The target was VapC, a bacterial endonuclease that cleaves the initiator tRNA(fMet). The site was a mostly helical surface with adjoining loop residues, where small and hydrophobic side chains lay among charged ones.

Target sequence: MNVVLDVSATMEILLQKEKKDLFGGHIAEASWVIAPDLYVCELSNVVWKYYRSKAASKADCIAWAERGIALIDDFMDSRELWQEALGEGIKYAHSVYDLYYAVLARRNNAVLLTTDKTLEALCRKMKIACRF

Starting binder, a 116-residue nanobody (VHH): EVQLVESGGGLVQAGGSLRLFCAASGFSVSNKAMAWLRQAPGKRREWVALINRGGSTEYADSVKDRFTISRDNAKNTVSLQMNSLKPEDTAIYFCARLVLGDPFLWGQGTQVTVSS

Structure prediction before any mutation:
Amino acid sequence: MNVVLDVSATMEILLQKEKKDLFGGHIAEASWVIAPDLYVCELSNVVWKYYRSKAASKADCIAWAERGIALIDDFMDSRELWQEALGEGIKYAHSVYDLYYAVLARRNNAVLLTTDKTLEALCRKMKIACRF
Amino acid sequence: EVQLVESGGGLVQAGGSLRLFCAASGFSVSNKAMAWLRQAPGKRREWVALINRGGSTEYADSVKDRFTISRDNAKNTVSLQMNSLKPEDTAIYFCARLVLGDPFLWGQGTQVTVSS
């Protein structure tokens, strides 16, 4: 089974939240864990927000970012994805950032892991396997 | 399709040595955090040894300097060399794939029995 991992699912595992066991299990049973390269940008921004809100130290943020990146086997170049992501974003009237994840999942017959309700709803419309 | 299969267990006398093997299929062990766990009769499963993504290793105090975990990327295996075995090392030994330090996938295990 191939898995596409978004940052919200990564944060569930890193912070040992409610869905840690669900997502950790899917990752451990995956042959290939992938994400679009924008995952790195989003992850670093999310952990920075924890620093800004004083919920985490600088050292915690660096460690979380390193660990979250290490979950991904391969990053897919957005230059390979952008045309389909944009086209589907227009078609579904949806944020193109989410479409990079959805398109990558569709191309690879992967299960998309997320806690984002709008991304999960998009996956249902596109008939993409999703665990929420 | 994704599996871990442990082997190499058996009966050995105290002071002896044994080497366990973990064969992975459906994924590559290279750059994965992998571990050995064990469960003695009537006890909780406990950590024995781990090998991190970057190749660094950690051991439980009870096995330190006696056990060595290693990885063979060419064979897609993880192994546990166990020296100076003691009766308290008697357990079922499991190979595990870790996700951020926690085991989420393991095999059926291999029995190690150390007799005096």

All structures and binding effects here were computed, not measured in a laboratory. Numbering runs sequentially along each chain, without an antibody scheme, and every replacement was made in the binder.

## Candidate 1

The first candidate was p.Arg53Lys + p.Val99Thr + p.Phe104Arg + p.Leu105Met. In CDR2, Arg53 had hydrogen-bonded to the backbone of target Ala70. In CDR3, Val99 had rested on target Ile27 and Ala28, Phe104 had covered target Lys20, Asp21, Gly24 and Ala28, and Leu105 had grazed that same alanine.

With these replacements, the binder was predicted to grip the target far worse than the starting design. No reliable pose emerged. Making two hydrophobic contact residues more polar may have spoiled their packing.

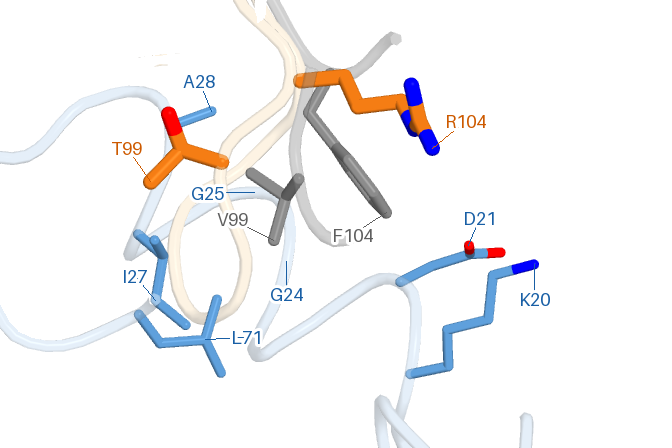
Replacements p.Phe104Arg + p.Val99Thr are laid onto the earlier pose, with old side chains gray, new ones orange and target residues blue, including Lys20, Asp21, Ile27 and Ala28. Dashes in these pictures mark polar contacts in a single prediction; a bond that most other predictions lack is treated as absent in the text.

## Candidate 2

Next, p.Val99Leu + p.Phe104Thr changed two residues that had shared the target helix around Ala28. Predicted binding under this pair was severely impaired, and the binder could not be placed with confidence. Threonine lacks a broad ring to lay over the helix, and leucine needs more room than valine, so either could have hurt.

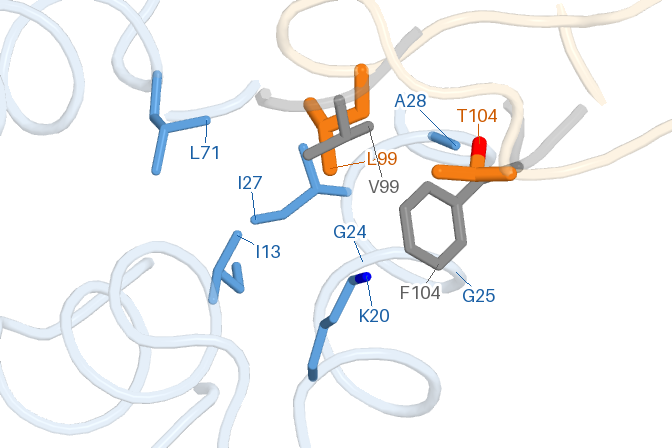
Replacements p.Val99Leu + p.Phe104Thr are shown beside target Lys20, Gly24, Ile27 and Ala28.

## Candidate 3

In p.Leu100Ile + p.Asp102Phe + p.Phe104Val + p.Leu105Ile, all changes fell in CDR3. Leu100 had nestled against target Ile13, Leu14, Arg67 and Leu71, Asp102 had formed a salt bridge with target Lys20, and the other two had reached target Ala28.

As modeled, the set appeared to impair binding greatly. Its contacts were uncertain, but losing the ring at 104 while adding several beta-branched residues may have disturbed the loop's fit.

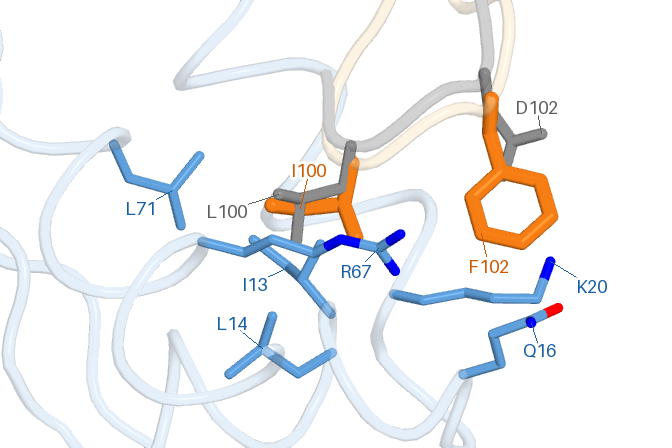
Replacements p.Leu100Ile + p.Asp102Phe appear with target Ile13, Leu14, Lys20, Arg67 and Leu71.

## Candidate 4

The pair p.Arg97Trp + p.Asp102Trp replaced the partner of target Lys20 along with CDR3's Arg97, which had hydrogen-bonded to the backbone of target Ile27, Ala28 and Ala30. Computed binding deteriorated sharply, leaving no dependable pose. Arginine is well suited to the exposed carbonyls at a helix end, and tryptophan probably could not reproduce that network.

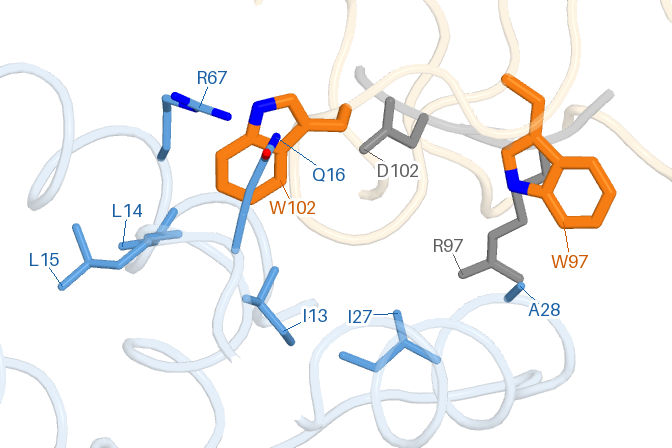
Replacements p.Arg97Trp + p.Asp102Trp are drawn with target Leu14, Gln16, Ile27 and Ala28.

## Candidate 5

Both residues changed by p.Asp102Asn + p.Phe104Arg had touched target Lys20, one through charge and one through packing. The pair appeared detrimental to predicted binding, and the new contacts could not be assigned. Removing an acid and adding a base near a lysine may have been unfavorable, as may the loss of the ring.

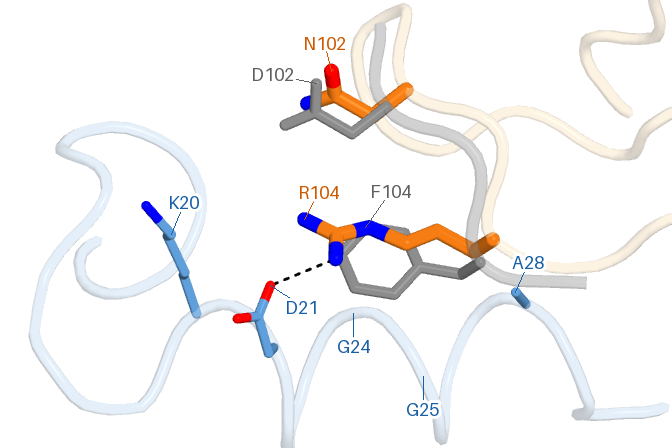
Replacements p.Asp102Asn + p.Phe104Arg are shown with target Lys20, Asp21, Gly24 and Ala28.

## Candidate 6

Here p.Ser30Arg + p.Phe104Trp altered a CDR1 serine that had made no lasting contact and enlarged the ring over target Gly24. Applied to this binder, it was predicted to yield a much looser complex. No convincing pose was found. Tryptophan may have been too bulky for this stretch of helix, although this candidate alone could not separate the two changes.

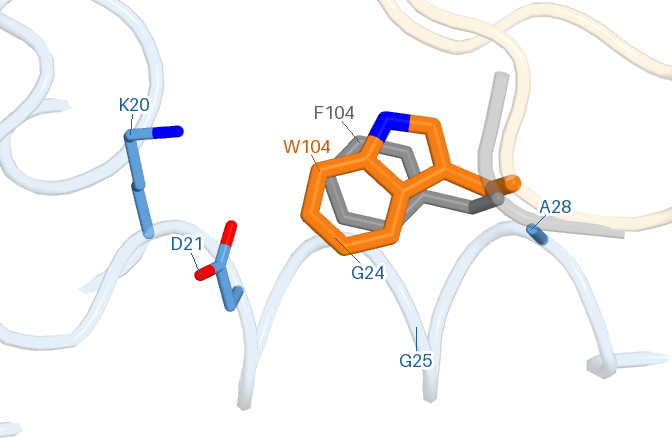
Replacement p.Phe104Trp appears beside target Lys20, Asp21, Gly24, Gly25 and Ala28.

## Candidate 7

The set p.Arg53Tyr + p.Arg97Glu + p.Asp102Tyr + p.Phe104Gln replaced both arginines that had bonded to the target backbone, plus the acid and ring beside target Lys20. With it, the binder was expected to grip far worse, and its placement was unresolved. One plausible contributor was Glu97, whose charged side chain cannot donate hydrogen bonds to carbonyls.

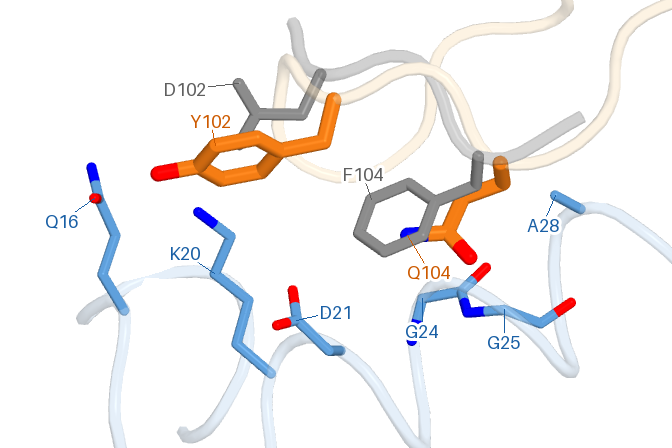
Replacements p.Asp102Tyr + p.Phe104Gln are laid onto the earlier pose near target Gln16, Lys20, Asp21 and Gly24.

## Candidate 8

Still working from the starting design, p.Ser30Arg + p.Phe104Tyr changed the uninvolved serine and added a hydroxyl to the ring that had covered target Lys20, Asp21, Gly24 and Ala28. Predicted binding under this pair was improved, and it became the best design so far.

Tyr104 hydrogen-bonded to target Lys20 and Asp21 and lay against Asp21, Gly24 and Gly25. Binder Val99 also gained contact with target Gly24, while Arg30 found no steady partner. Glycines leave a helix face open to a flat ring, and the hydroxyl probably secured that ring at the polar edge. Candidate 6 also carried Arg30, so tyrosine was clearly preferred to tryptophan, though some contribution from Arg30 could not be excluded.

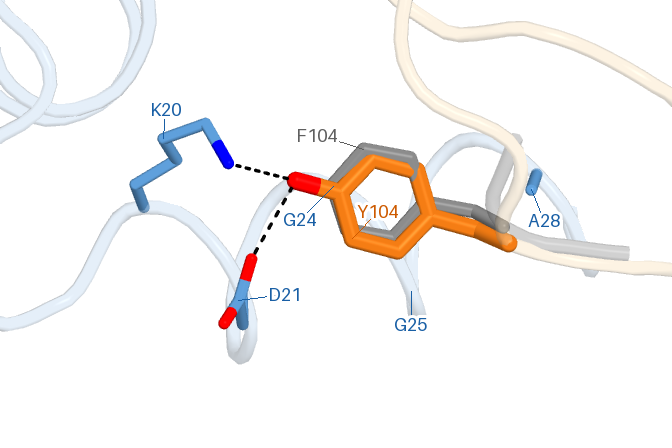
Replacement p.Phe104Tyr is shown with target Lys20, Asp21, Gly24, Gly25 and Ala28.

## Candidate 9

Built on candidate 8, p.Phe27Leu + p.Leu100Ile changed CDR1's Phe27, which had brushed target Ala30 and Ser31, and the leucine against target Ile13, Leu14, Arg67 and Leu71. In the model, the pair appeared to impair binding.

Ile100 kept the same partners, and binder Leu27 brushed only target Ala30. Such similar contacts did not explain the decline.

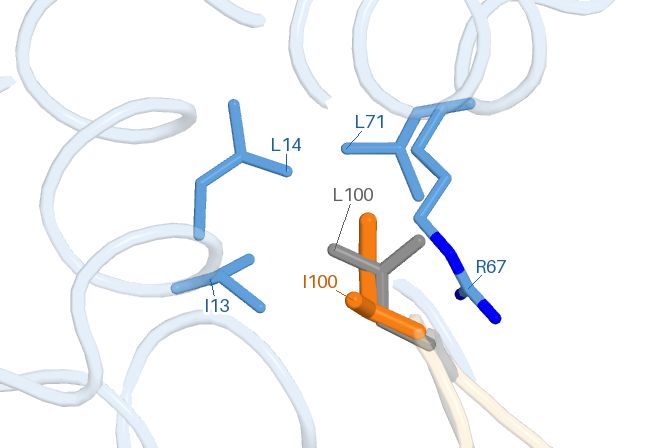
Replacement p.Leu100Ile is drawn among target Ile13, Leu14, Arg67 and Leu71.

## Candidate 10

The set p.Gly26Leu + p.Phe27Tyr + p.Tyr104Ser + p.Leu105Val spanned CDR1 and CDR3. Gly26 had made a backbone hydrogen bond to target Ser31, with Phe27 alongside, while Tyr104 had bonded to target Lys20 and Asp21 and Leu105 had leaned on target Ala28.

Predicted binding deteriorated greatly relative to candidate 8, with no trustworthy pose. Serine probably left the target's glycine patch uncovered, and replacing Gly26 may have strained CDR1.

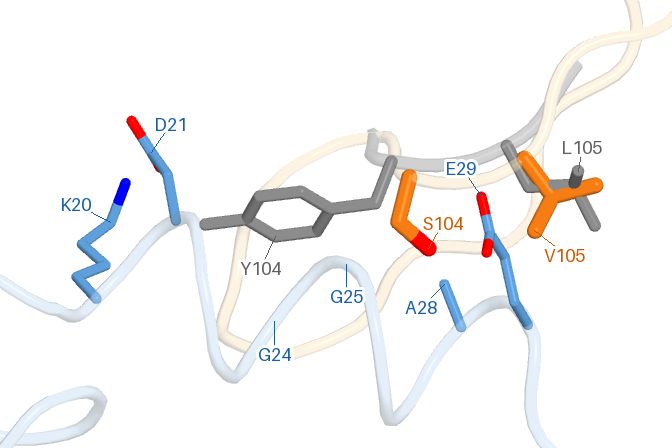
Replacements p.Tyr104Ser + p.Leu105Val are laid onto the earlier pose beside target Asp21, Gly24, Ala28 and Glu29.

## Candidate 11

Then came p.Gly26Asn + p.Val99Trp + p.Leu100Trp + p.Tyr104Leu. The old residues had met the target at Ser31, around Ile27, around Leu14 and around Asp21, respectively. The combination appeared highly detrimental to modeled binding, and no clear arrangement emerged. Adjacent tryptophans may have overfilled the space used by valine and leucine, on top of the loss of the tyrosine.

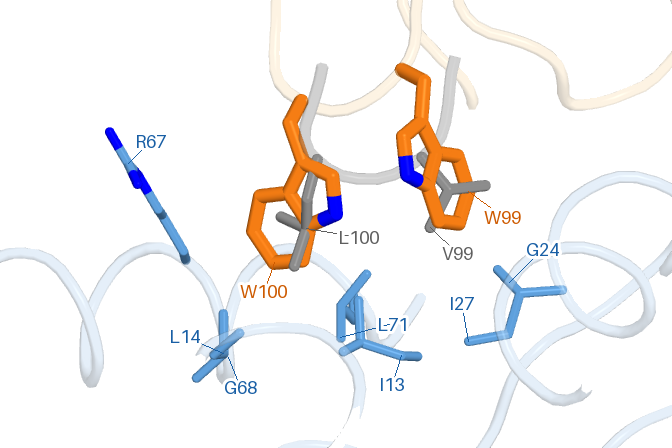
Replacements p.Val99Trp + p.Leu100Trp appear with target Ile13, Leu14, Ile27, Arg67 and Leu71.

## Candidate 12

The set p.Arg97Ile + p.Leu100Asp + p.Tyr104Asn + p.Leu105Ile replaced the arginine at the target's helix end, the leucine by target Ile13 and Leu14, the ring over target Gly24 and the leucine on target Ala28. It was computed to yield a far looser binder, with no settled pose. Likely costs included losing the arginine's hydrogen bonds, losing the ring and putting a carboxylate against hydrophobic residues.

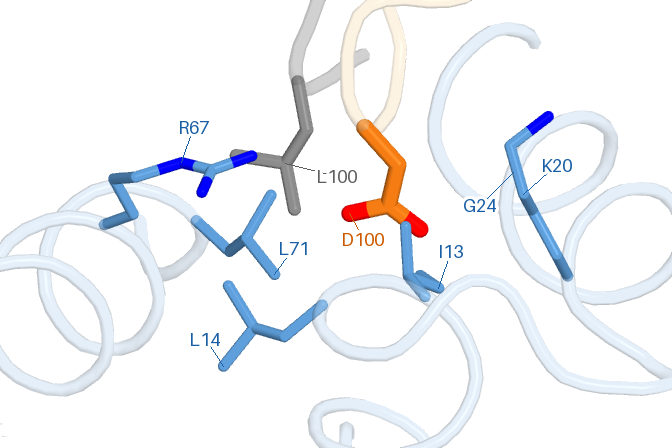
Replacement p.Leu100Asp is laid onto the earlier pose among target Ile13, Leu14, Arg67 and Leu71.

## Candidate 13

In p.Arg53Leu + p.Asp102Gly, the old residues had supplied the hydrogen bond to target Ala70 and the salt bridge to target Lys20. With this pair, the binder was predicted to grip much worse than candidate 8.

There was no reliable pose to explain why. Glycine may have made CDR3 too flexible, or leucine may have fitted poorly against the helix around target Ala70.

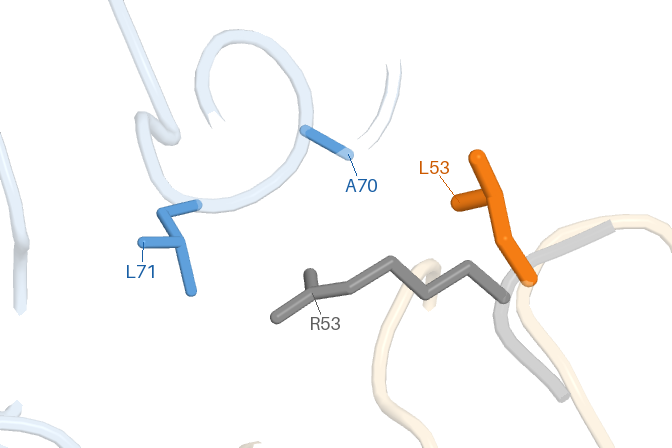
Replacement p.Arg53Leu is laid onto the earlier pose next to target Ala70 and Leu71.

## Candidate 14

The set p.Arg53Ala + p.Leu100Val + p.Asp102Leu + p.Tyr104Ser changed residues that had contacted target Ala70, Leu14, Lys20 and Asp21, respectively, among others. Modeled binding under it was heavily impaired, and the contacts were left undefined. Shortening the side chains at 53, 100 and 104 together probably removed too much packing surface.

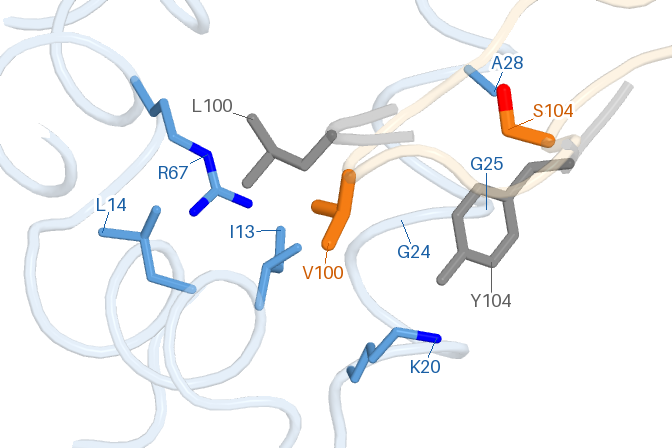
Replacements p.Leu100Val + p.Tyr104Ser are laid onto the earlier pose with target Ile13, Leu14, Gly24 and Arg67.

## Candidate 15

The set p.Arg53Phe + p.Gly54Asp + p.Leu100Gln + p.Asp102Thr again changed the partners of target Ala70, the patch around target Leu14, and target Lys20. Gly54 in CDR2 had made no persistent contact. As modeled, the set appeared to enhance binding, and it replaced candidate 8 as the best design so far.

Phe53 lay against target Arg67 and Ala70, giving up the backbone hydrogen bond. Gln100 no longer packed against target Leu71, but it kept Ile13, Leu14 and Arg67 and added a hydrogen bond to that arginine. Asp54 had no steady partner, Thr102 only skimmed target Lys20 and Asp21, and Tyr104 lost its hydrogen bond to that lysine.

Better engagement of target Arg67 may have outweighed the lost bonds, since an arginine offers both a surface for a ring and donors for an amide. No single replacement could be given the credit.

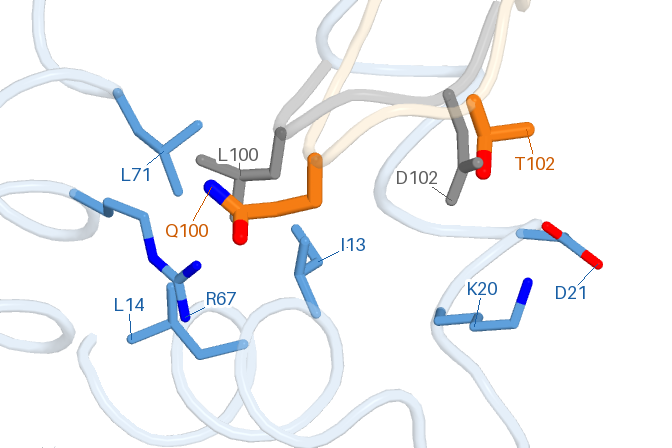
Replacements p.Leu100Gln + p.Asp102Thr are shown with target Ile13, Leu14, Lys20, Asp21 and Arg67.

## Candidate 16

Made from candidate 15, this one carried p.Phe27Leu + p.Lys32Gln + p.Phe53Tyr + p.Leu105Phe. Phe27 had rested on target Ser31, CDR1's Lys32 had formed a salt bridge with target Asp73, Phe53 had met target Arg67 and Ala70, and Leu105 had grazed target Ala28.

Predicted binding deteriorated steeply, and no pose was credible. Losing the salt bridge was one possible cause, and Leu27 had also been present in the decline of candidate 9, but neither was tested alone.

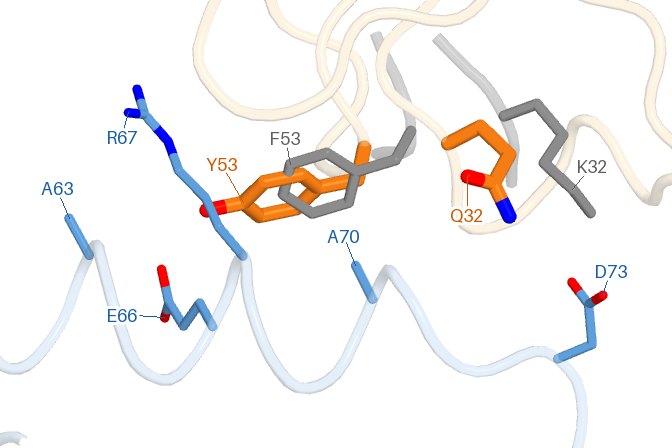
Replacements p.Lys32Gln + p.Phe53Tyr are drawn with target Glu66, Arg67, Ala70 and Asp73.

## Candidate 17

The pair p.Phe53Arg + p.Tyr104His restored arginine where phenylalanine had met target Arg67 and Ala70, and replaced the tyrosine bonded to target Asp21. It appeared strongly detrimental to computed binding, leaving the geometry uncertain. Arg53 had been compatible with earlier poses, so the shorter reach of histidine was a reasonable suspect, although losing Phe53 may also have mattered.

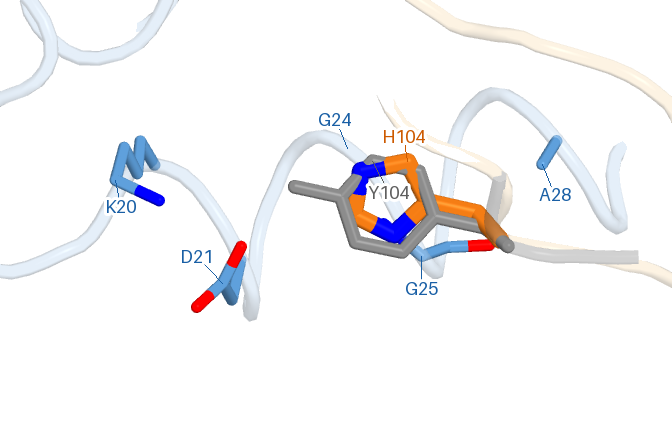
Replacement p.Tyr104His appears beside target Lys20, Asp21, Gly24, Gly25 and Ala28.

## The best design and what the predictions favored

Candidate 15 was the best overall, carrying p.Ser30Arg + p.Arg53Phe + p.Gly54Asp + p.Leu100Gln + p.Asp102Thr + p.Phe104Tyr. Its predicted binding was far better than that of the starting design, with moderate confidence in the modeled interface.

Final sequence: EVQLVESGGGLVQAGGSLRLFCAASGFSVRNKAMAWLRQAPGKRREWVALINFDGSTEYADSVKDRFTISRDNAKNTVSLQMNSLKPEDTAIYFCARLVQGTPYLWGQGTQVTVSS

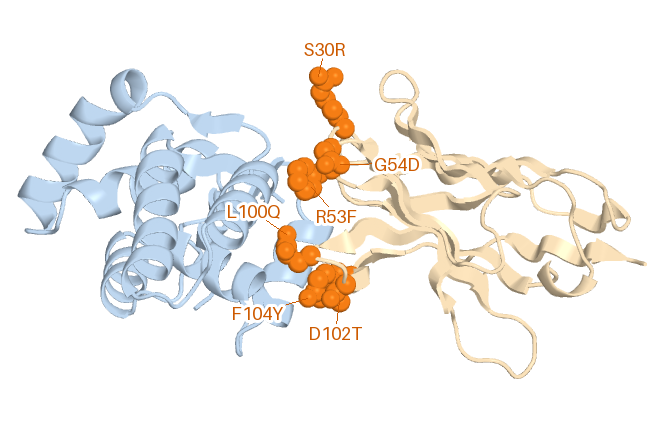
The whole final complex is shown with the target pale blue, the binder pale orange and side chains that differ from the start as orange spheres.

The predictions favored tyrosine at binder position 104, lying over target Gly24 and Gly25 and bonding to Asp21. Nearby they favored a compact hydrophobic Val99, and Arg97 as a donor to the target backbone at the helix end. Around target Arg67, they favored an aromatic Phe53 together with a neutral, hydrogen-bonding Gln100. In that setting, threonine could stand in for the salt-bridging Asp102.

Binder Lys32 paired with target Asp73, Gly26 and Phe27 met target Ser31, and framework Val2 rested on target Glu29. The case for keeping these, like that for Arg97 and Val99, came from their contacts and, except for the unvaried Val2, from combined replacements.

The predictions argued against small, aliphatic or charged residues at 104, and against tryptophan or histidine there. Candidates that removed Arg97, enlarged Val99, or put an acid, a tryptophan or a beta-branched residue at 100 also did worse in the models, though always alongside other changes.